# Side-chain substitutions in a nanobody designed against a bacterial acyl carrier protein

The target was a bacterial acyl carrier protein, with the sequence: MTRDEIIAGVNEILIEGFEVEPGVLKPEADLREDLELDSLDAVDLVVALEKKFKFRIQEPDARAMKKLGDIYDYIEKRPGGRKEEKSE

The starting nanobody, numbered sequentially rather than by an antibody scheme, was: QVQLVESGGGLVQPGGSLRLSCAASGFTISVYLMSWVRQAPGEGFEWVSSISERGRTRDGDSAKGRFTTSRDDAKNTLYLQMSNLQPEDTGVYYCATYKDYFLSPTLASWGQGTQVTVSS

In silico complex, binder last:
């Protein structure tokens, strides 16, 4: 996936699933303070990201994610961040 | 140091109600996620409910529609109002707090628990 595709997918989850205002969606935005997400939103966000991008976020990596850009970077750096159809 | 003390348990008949309290010290309960969990004799732990720092709640299947989690920030105390109690609700009820890793809440501490017994 390209970074632009990752950004679009993550932002869609945040806007549609968590009602985040599009204007605050910048890589430097703090997930809690700037996106105004609480601890229950955080649980749901992890589930939604894992489902959309078809991977498991490892606990040490999740602990380190504080800004929106950390999510973009994590998905971009994961091998097969979106499952490719194996049937070819 | 973090301390959690549960109270308010007791013996109640089926269909009855109890209000559990969890008095917290050493931290402020409204800064992150907190939960109620329970354990029946000889069983594993079952998640009952959680409350976020904004006061939003989420209930496990066993609690849905019957239990209400709330808190009083001035008293630094978490509550579980239980209604329509059934024998299957018998167990030790604990409140739990988590380390604030925003995307990865990690269990940090819990109290000694309070016994709830539902028996006819």
């Amino acid at each position: 996936m390209t970074r632009d595709e990752i950004i679009a997918g993550v932002n869609e989850i945040l806007i549609e699933g968590f009602e985040v205002e599009p204007g605050v969606l910048k890589p430097e935005a703090d997930l809690r303070e700037d996106l105004e997400l609480d601890s229950l939103d955080a649980v749901d966000l992890v589930v939604a990201l894992e489902k959309k991008f078809k991977f498991r976020i490892q606990e040490p990596d999740a602990r380190a994610m504080k800004k929106l850009g950390d999510i973009y970077d994590y998905i971009e750096k994961r091998p097969g961040g979106r499952k490719e159809e194996k049937s070819e | 140091q973090v301390q959690l003390v549960e109270s308010g348990g007791g013996l109640v008949q089926p269909g009855g109600s109890l209000r559990l309290s969890c008095a917290a010290s050493g931290f402020t309960i409204s800064v992150y996620l907190m939960s109620w969990v329970r354990q029946a004799p000889g069983e594993g732990f079952e998640w009952v409910s959680s409350i976020s720092e904004r006061g939003r709640t989420r209930d496990g299947d066993s609690a849905k529609g019957r239990f209400t989690t709330s808190r009083d920030d001035a008293k630094n105390t978490l509550y579980l109002q239980m209604s329509n109690l059934q024998p299957e609700d018998t167990g030790v009820y604990y409140c739990a707090t988590y380390k604030d890793y925003f995307l990865s809440p990690t269990l940090a501490s819990w109290g000694q628990g309070t016994q709830v017994t539902v028996s006819s």

All structures and binding outcomes described here were computational predictions, and none was measured experimentally.

(1) For the Y101I candidate, predicted binding improved over the starting design. In the binder's CDR3, Y101 had rested only against target R63, whereas isoleucine also reached E59 and A62 on the same helix. The compact aliphatic side chain may have fitted this surface more closely than the ring. Binder K99 also gained a salt bridge to target E59, although it came near the like-charged R63, and binder L103 and S104 lost some packing. This candidate became the reference.

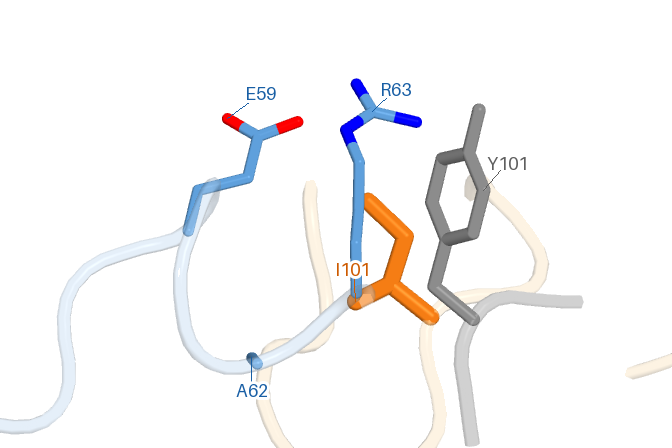
Y101I beside target E59, A62 and R63, with the old side chain in gray, the new one in orange and target residues in blue. The close-ups each come from a single predicted structure, whose polar contacts are dashed; some don't hold up in repeat predictions, and the text doesn't count them.

(2) The next candidate carried D100M, which greatly worsened predicted binding. Binder D100, in CDR3, had formed a salt bridge with target R32, while the neutral methionine merely lay against R32 and S39. The K99 bridge to target E59 and a hydrogen bond from binder R54 to the R32 backbone also disappeared. The new packing apparently did not repay these polar losses, and the substitution was discarded.

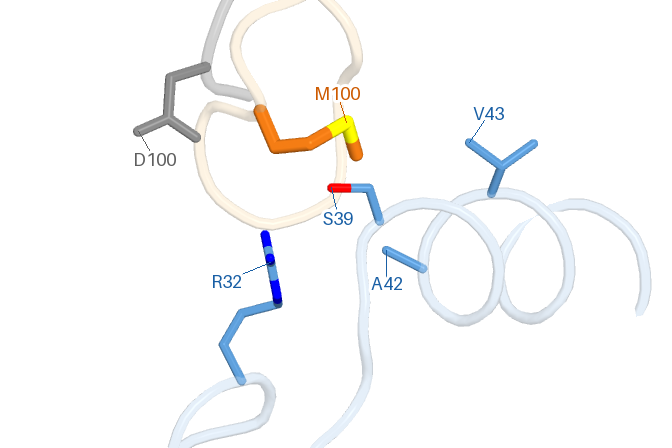
D100M with target R32, S39, A42 and V43.

(3) Under P105V, binding was predicted to be better. The CDR3 proline had only grazed target V43, but valine settled against this helical residue in a hydrophobic contact. Removing the proline ring may also have let the loop adjust, since binder F102 gained a backbone hydrogen bond to target R32 and contacts with R63 and A64. The K99 bridge to target E59 was lost, along with its unfavorable approach to R63. The design carrying Y101I and P105V became the reference.

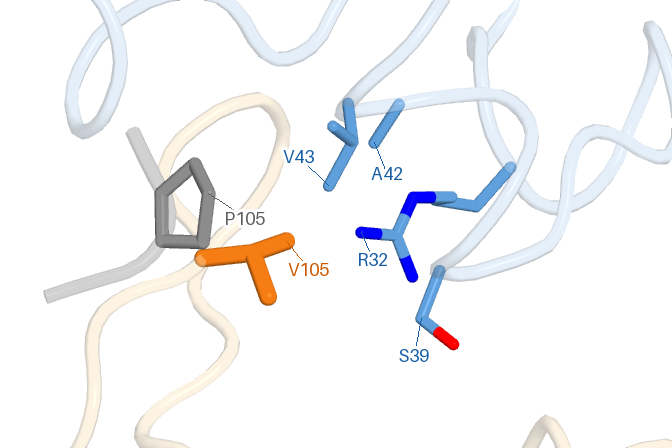
P105V with target R32, S39, A42 and V43.

(4) Binding after S104L was predicted to be much weaker, and the complex could not be modelled reliably. In the reference, this CDR3 serine donated a hydrogen bond to target E59 and sat against E59, A62 and R63. Leucine has no hydroxyl and is considerably larger, so both lost bonding and crowding were plausible causes. Serine was retained.

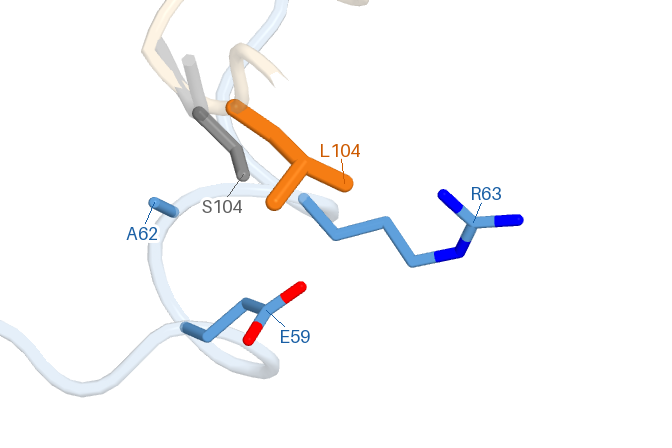
S104L with target E59, A62 and R63.

(5) For the candidate combining R58Y, F102Y and L103V, predicted binding deteriorated sharply, with no dependable docking arrangement. Binder R58, in CDR2, had paired with target D44, and F102 had lain along target residues R63 to K66. Binder L103 had occupied a hydrophobic pocket lined by target L31, A42, L45, V46, A62, M65 and I71. Tyrosine at 58 removed a charge and valine may have underfilled the pocket, but the effects could not be separated. None was kept.

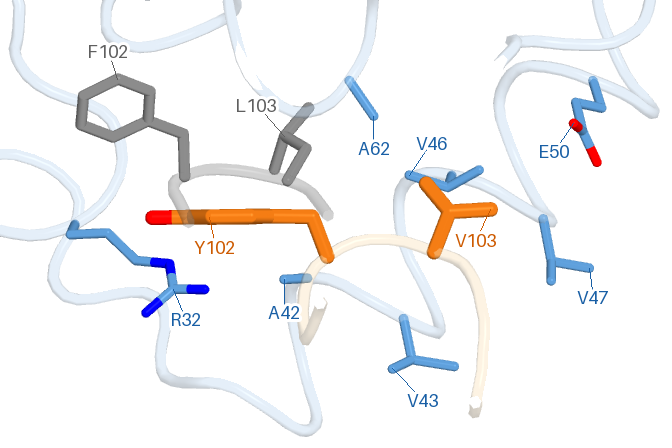
F102Y and L103V, with the variant laid onto the earlier design's pose, beside target R32, A42, V43, V46, V47, E50 and A62.

(6) D100M, now made in the reference containing V105, worsened predicted binding. The salt bridge to target R32 was again lost, and this time methionine touched only S39. So little packing seemed a poor exchange for a charge pair, and aspartate was retained.

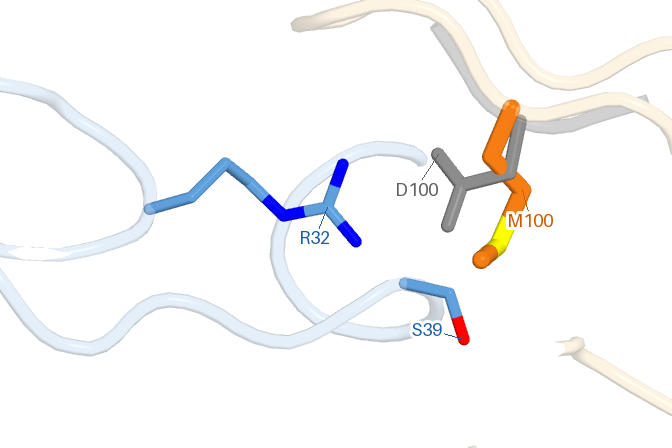
D100M with target R32 and S39.

(7) Under S104T, predicted binding was far worse, and the binder's placement became uncertain. Threonine keeps a hydroxyl that could in principle bond to target E59, so the result suggested that this group alone was insufficient. The added methyl may have crowded target A62 and R63 or disturbed the loop backbone. The reference was unchanged.

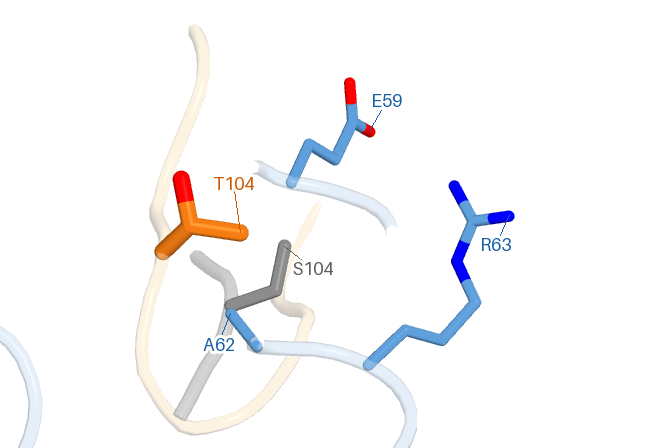
S104T with target E59, A62 and R63.

(8) Binding after S104E was also expected to be much weaker, and no trustworthy complex emerged. Glutamate would put a long, negatively charged side chain where serine had bonded to the acidic target E59. Repulsion may have contributed, but extra bulk was the feature it shared with leucine and threonine. It was not carried forward.

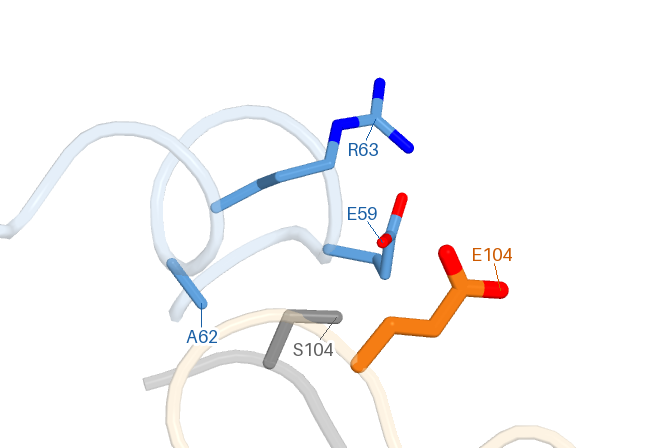
S104E, with the variant laid onto the earlier design's pose, beside target E59, A62 and R63.

(9) For the F102G candidate, predicted binding remained about the same. Glycine gave up the ring's contacts with target R63, A64, M65 and K66 but preserved the backbone hydrogen bond to R32. The large aromatic side chain therefore appeared to contribute little on balance, despite the surface it covered. With no clear gain, the reference stood.

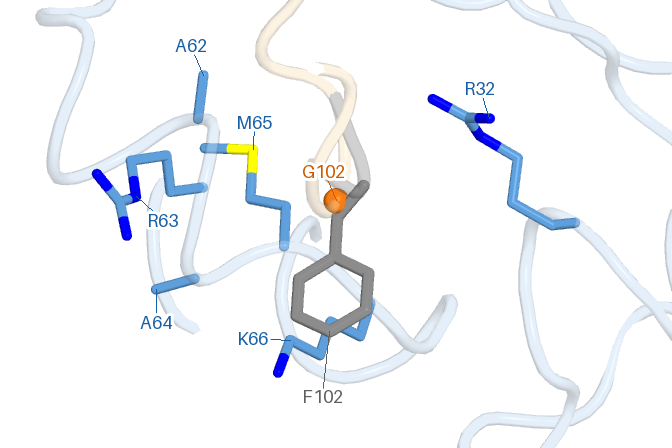
F102G with target R32, A62, R63, A64, M65 and K66.

(10) The combination of L33A, R58Y and L103D greatly worsened predicted binding and left the binding mode unresolved. Alanine shortened the CDR1 leucine that had rested on target S39 and L40, and tyrosine removed the charge that paired with target D44. Aspartate at 103 would bring a charge into the hydrophobic pocket, which is usually costly. Any of these could have been responsible, and all were discarded.

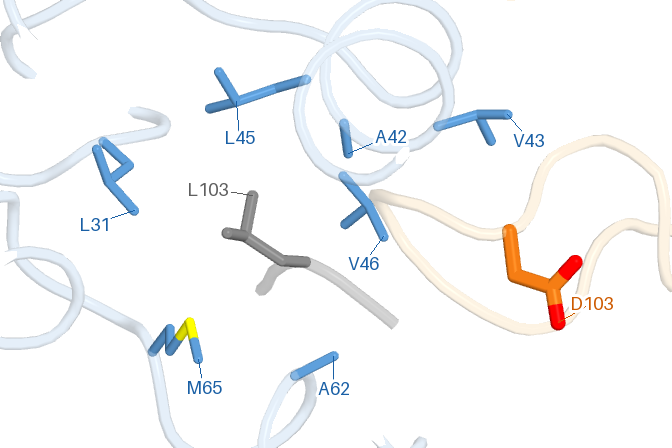
L103D, with the variant laid onto the earlier design's pose, beside target L31, A42, V43, L45, V46, A62 and M65.

(11) Under E53D, T57V and S104K together, predicted binding was far worse, with no reliable model of the complex. Binder E53, in CDR2, had formed a salt bridge with target R32 and hydrogen bonds to the side chain and backbone of S39, which a shorter aspartate might not reach. Binder T57 had scarcely met target L40. Lysine could in principle complement target E59, but it again enlarged position 104. No single cause was isolated, and the reference was kept.

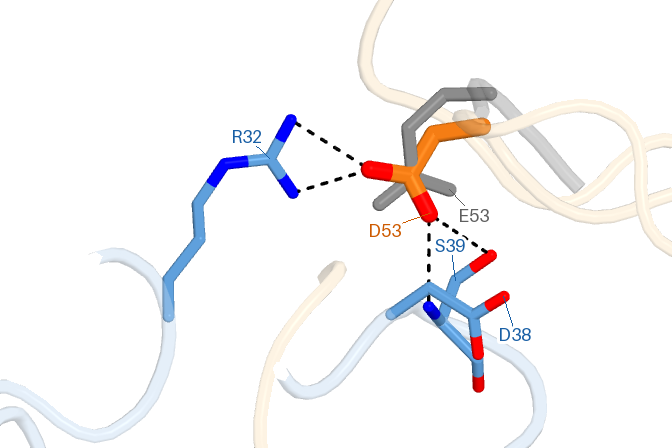
E53D with target R32, D38 and S39.

(12) Binding after I101F was predicted to be much weaker. Both side chains contacted target R63, so the local contacts did not explain the loss. However, binder F102 lost its backbone hydrogen bond to target R32 and moved from R63 and A64 toward L31, R32 and L37. Together with the earlier gain on replacing tyrosine, this suggested that a ring at 101 suited the loop less well than isoleucine, which was retained.

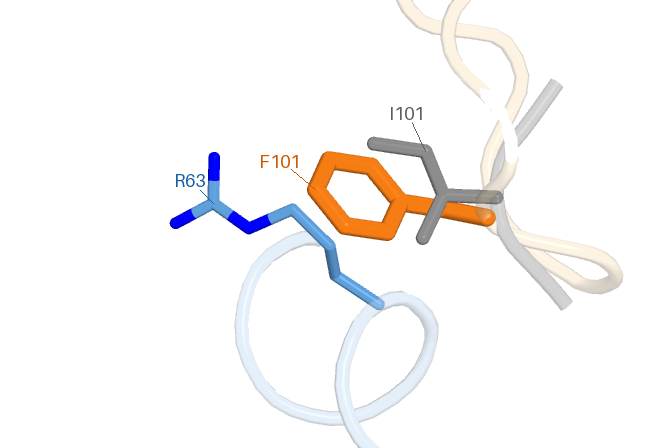
I101F with target R63.

(13) For the candidate carrying S52D, R54Q and D100R, predicted binding deteriorated severely, and the binder could not be placed with confidence. In CDR2, S52 had hydrogen-bonded to target D38, while R54 had bonded to the E36 backbone and lain against E36 and D38. The substitutions added a negative charge and removed a positive one beside this acidic loop, and D100R set an arginine opposite target R32. Electrostatic mismatch was a plausible collective explanation, and none was adopted.

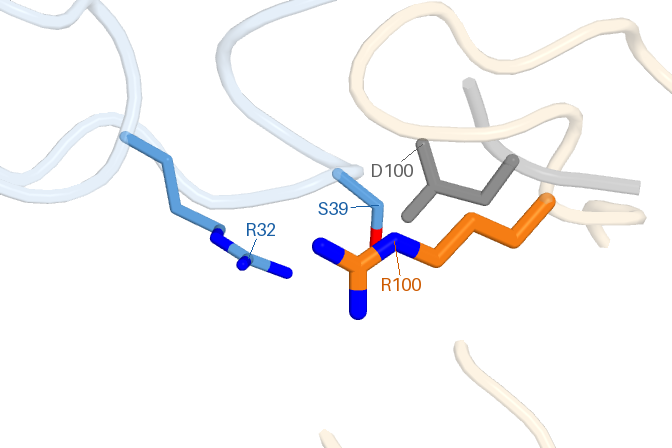
D100R with target R32 and S39.

(14) The L33I substitution greatly worsened predicted binding and gave no well-defined complex. Binder L33 had rested against target S39 and L40 at the start of a helix. Isoleucine matches leucine in size and hydrophobicity but branches closer to the backbone, so the position probably depended on side-chain shape. Leucine was retained.

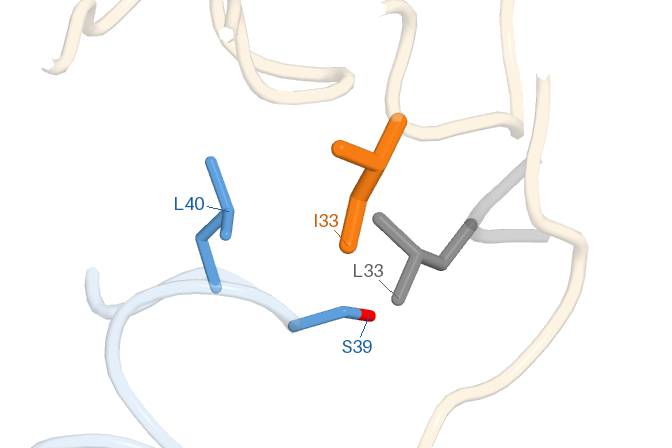
L33I with target S39 and L40.

(15) Under L103Y, predicted binding was far worse, and the modelled arrangement was unreliable. Leucine had filled the target's hydrophobic pocket while its backbone hydrogen-bonded to that of A62. Tyrosine is longer and more rigid, and its hydroxyl would be hard to satisfy among nonpolar residues such as target L45, V46 and I71. The reference was unchanged.

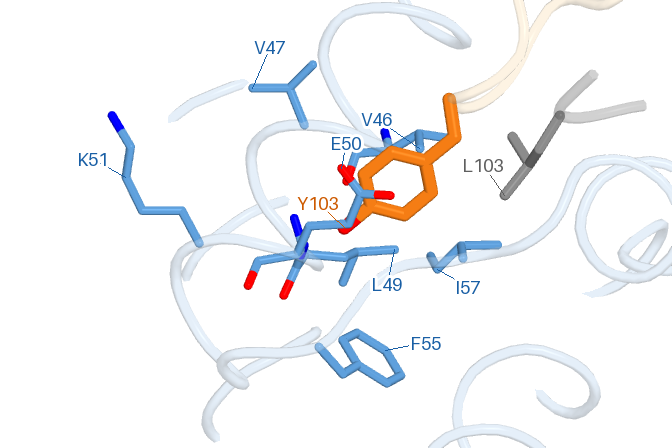
L103Y, with the variant laid onto the earlier design's pose, beside target V46, V47, L49, E50, K51, F55 and I57.

(16) Binding after L103F was likewise predicted to be much weaker, without a credible docked structure. Phenylalanine lacks the hydroxyl of tyrosine, so polarity alone could not account for both results. The pocket between target L31, V46 and A62 more probably could not accommodate the size and flat shape of a ring. Leucine stayed in place.

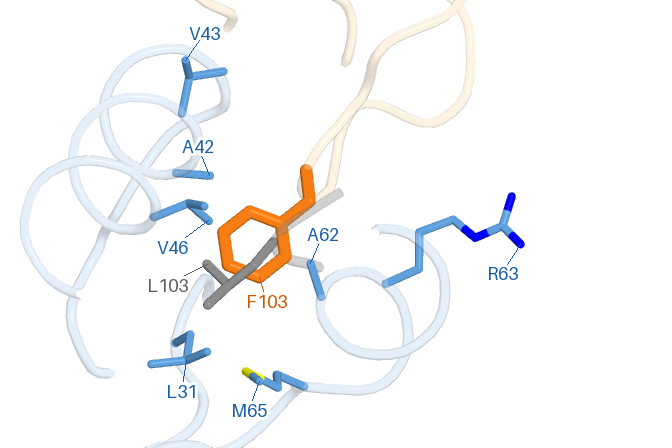
L103F with target L31, A42, V43, V46, A62, R63 and M65.

(17) For the candidate with F102Y, L103F and S104D, predicted binding fell steeply, and the interface could not be assigned. L103F had produced such a loss alone, and aspartate at 104 would replace the hydrogen-bond donor to target E59 with a like charge. The result thus said little about tyrosine at 102. All three substitutions were set aside.

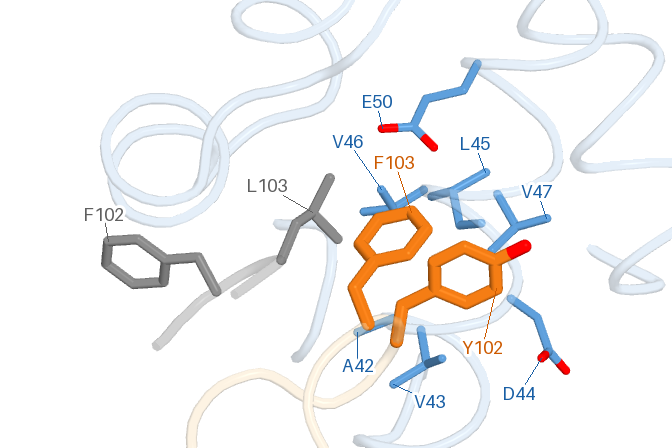
L103F and F102Y, with the variant laid onto the earlier design's pose, beside target A42, V43, D44, L45, V46, V47 and E50.

(18) The F102Q substitution left predicted binding essentially unchanged. Glutamine kept the backbone hydrogen bond to target R32 and lay against R63, M65 and K66. Binder L33 lost contact with target S39, L103 lost contact with target I71, and K99 approached the like-charged R63, with little net effect. As with glycine, position 102 appeared not to need a ring. The reference was kept.

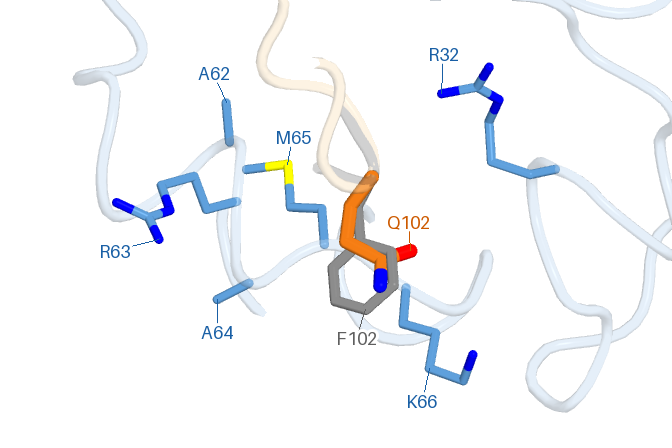
F102Q with target R32, A62, R63, A64, M65 and K66.

(19) Under R54K, D100M and F102G together, binding was predicted to be better. Binder K54 preserved arginine's charge, its hydrogen bond to the target E36 backbone and its contacts with E36 and D38. G102 only brushed the target and no longer bonded to R32, while M100 gave up the salt bridge but lay against target R32, D38, S39 and A42. Binder R56 and V105 gained contacts with target L40 and S39, respectively, although binder E53 drew near the like-charged D38. Since D100M alone had been unfavorable and F102G alone neutral, removing the ring may have let the loop seat methionine more fully. R54K was never tested alone, however, so the gain could be credited only to the combination, which became the reference.

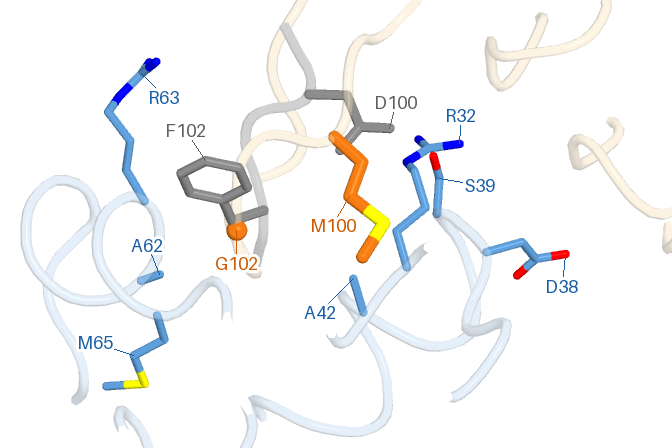
F102G and D100M with target R32, D38, S39, A42, A62, R63 and M65.

This last reference was the best design overall, carrying R54K, D100M, Y101I, F102G and P105V. Its interface was modelled with confidence, and its predicted binding was far better than that of the starting nanobody.

Its sequence was: QVQLVESGGGLVQPGGSLRLSCAASGFTISVYLMSWVRQAPGEGFEWVSSISEKGRTRDGDSAKGRFTTSRDDAKNTLYLQMSNLQPEDTGVYYCATYKMIGLSVTLASWGQGTQVTVSS

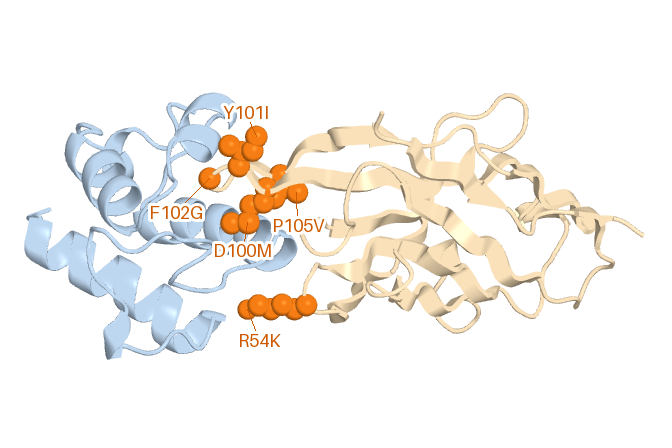
The whole final complex, with the target in pale blue, the binder in pale orange and the side chains that differ from the start as orange spheres.

Taken together, the predictions favored a CDR3 closely fitted to the target's hydrophobic pocket and its rim. Binder L103 filled the pocket formed by target L31, A42, L45, V46, A62, M65 and I71, with backbone hydrogen bonds to A62 and M65. Beside it, the small S104 bonded to target E59, and the aliphatic I101 and V105 covered target R63 and V43, respectively. Position 102 tolerated glycine or glutamine. Position 100 favored aspartate opposite target R32 while F102 was present, and methionine was favored only in the company of G102 and K54.

Elsewhere, the predictions favored leucine at binder position 33, against target S39 and L40, and the best design kept a polar CDR2 matched to the target's charges. Binder S52 bonded to target D38, E53 to R32 and S39, and K54 to the E36 backbone, while R56 paired with D38 and D41, and R58 with D44. These CDR2 residues were never varied singly, so their individual importance remained uncertain. The predictions argued most clearly against aromatic rings at 101 and 103, side chains larger than serine at 104, isoleucine at 33, and removal of the charge at 100 without compensating packing.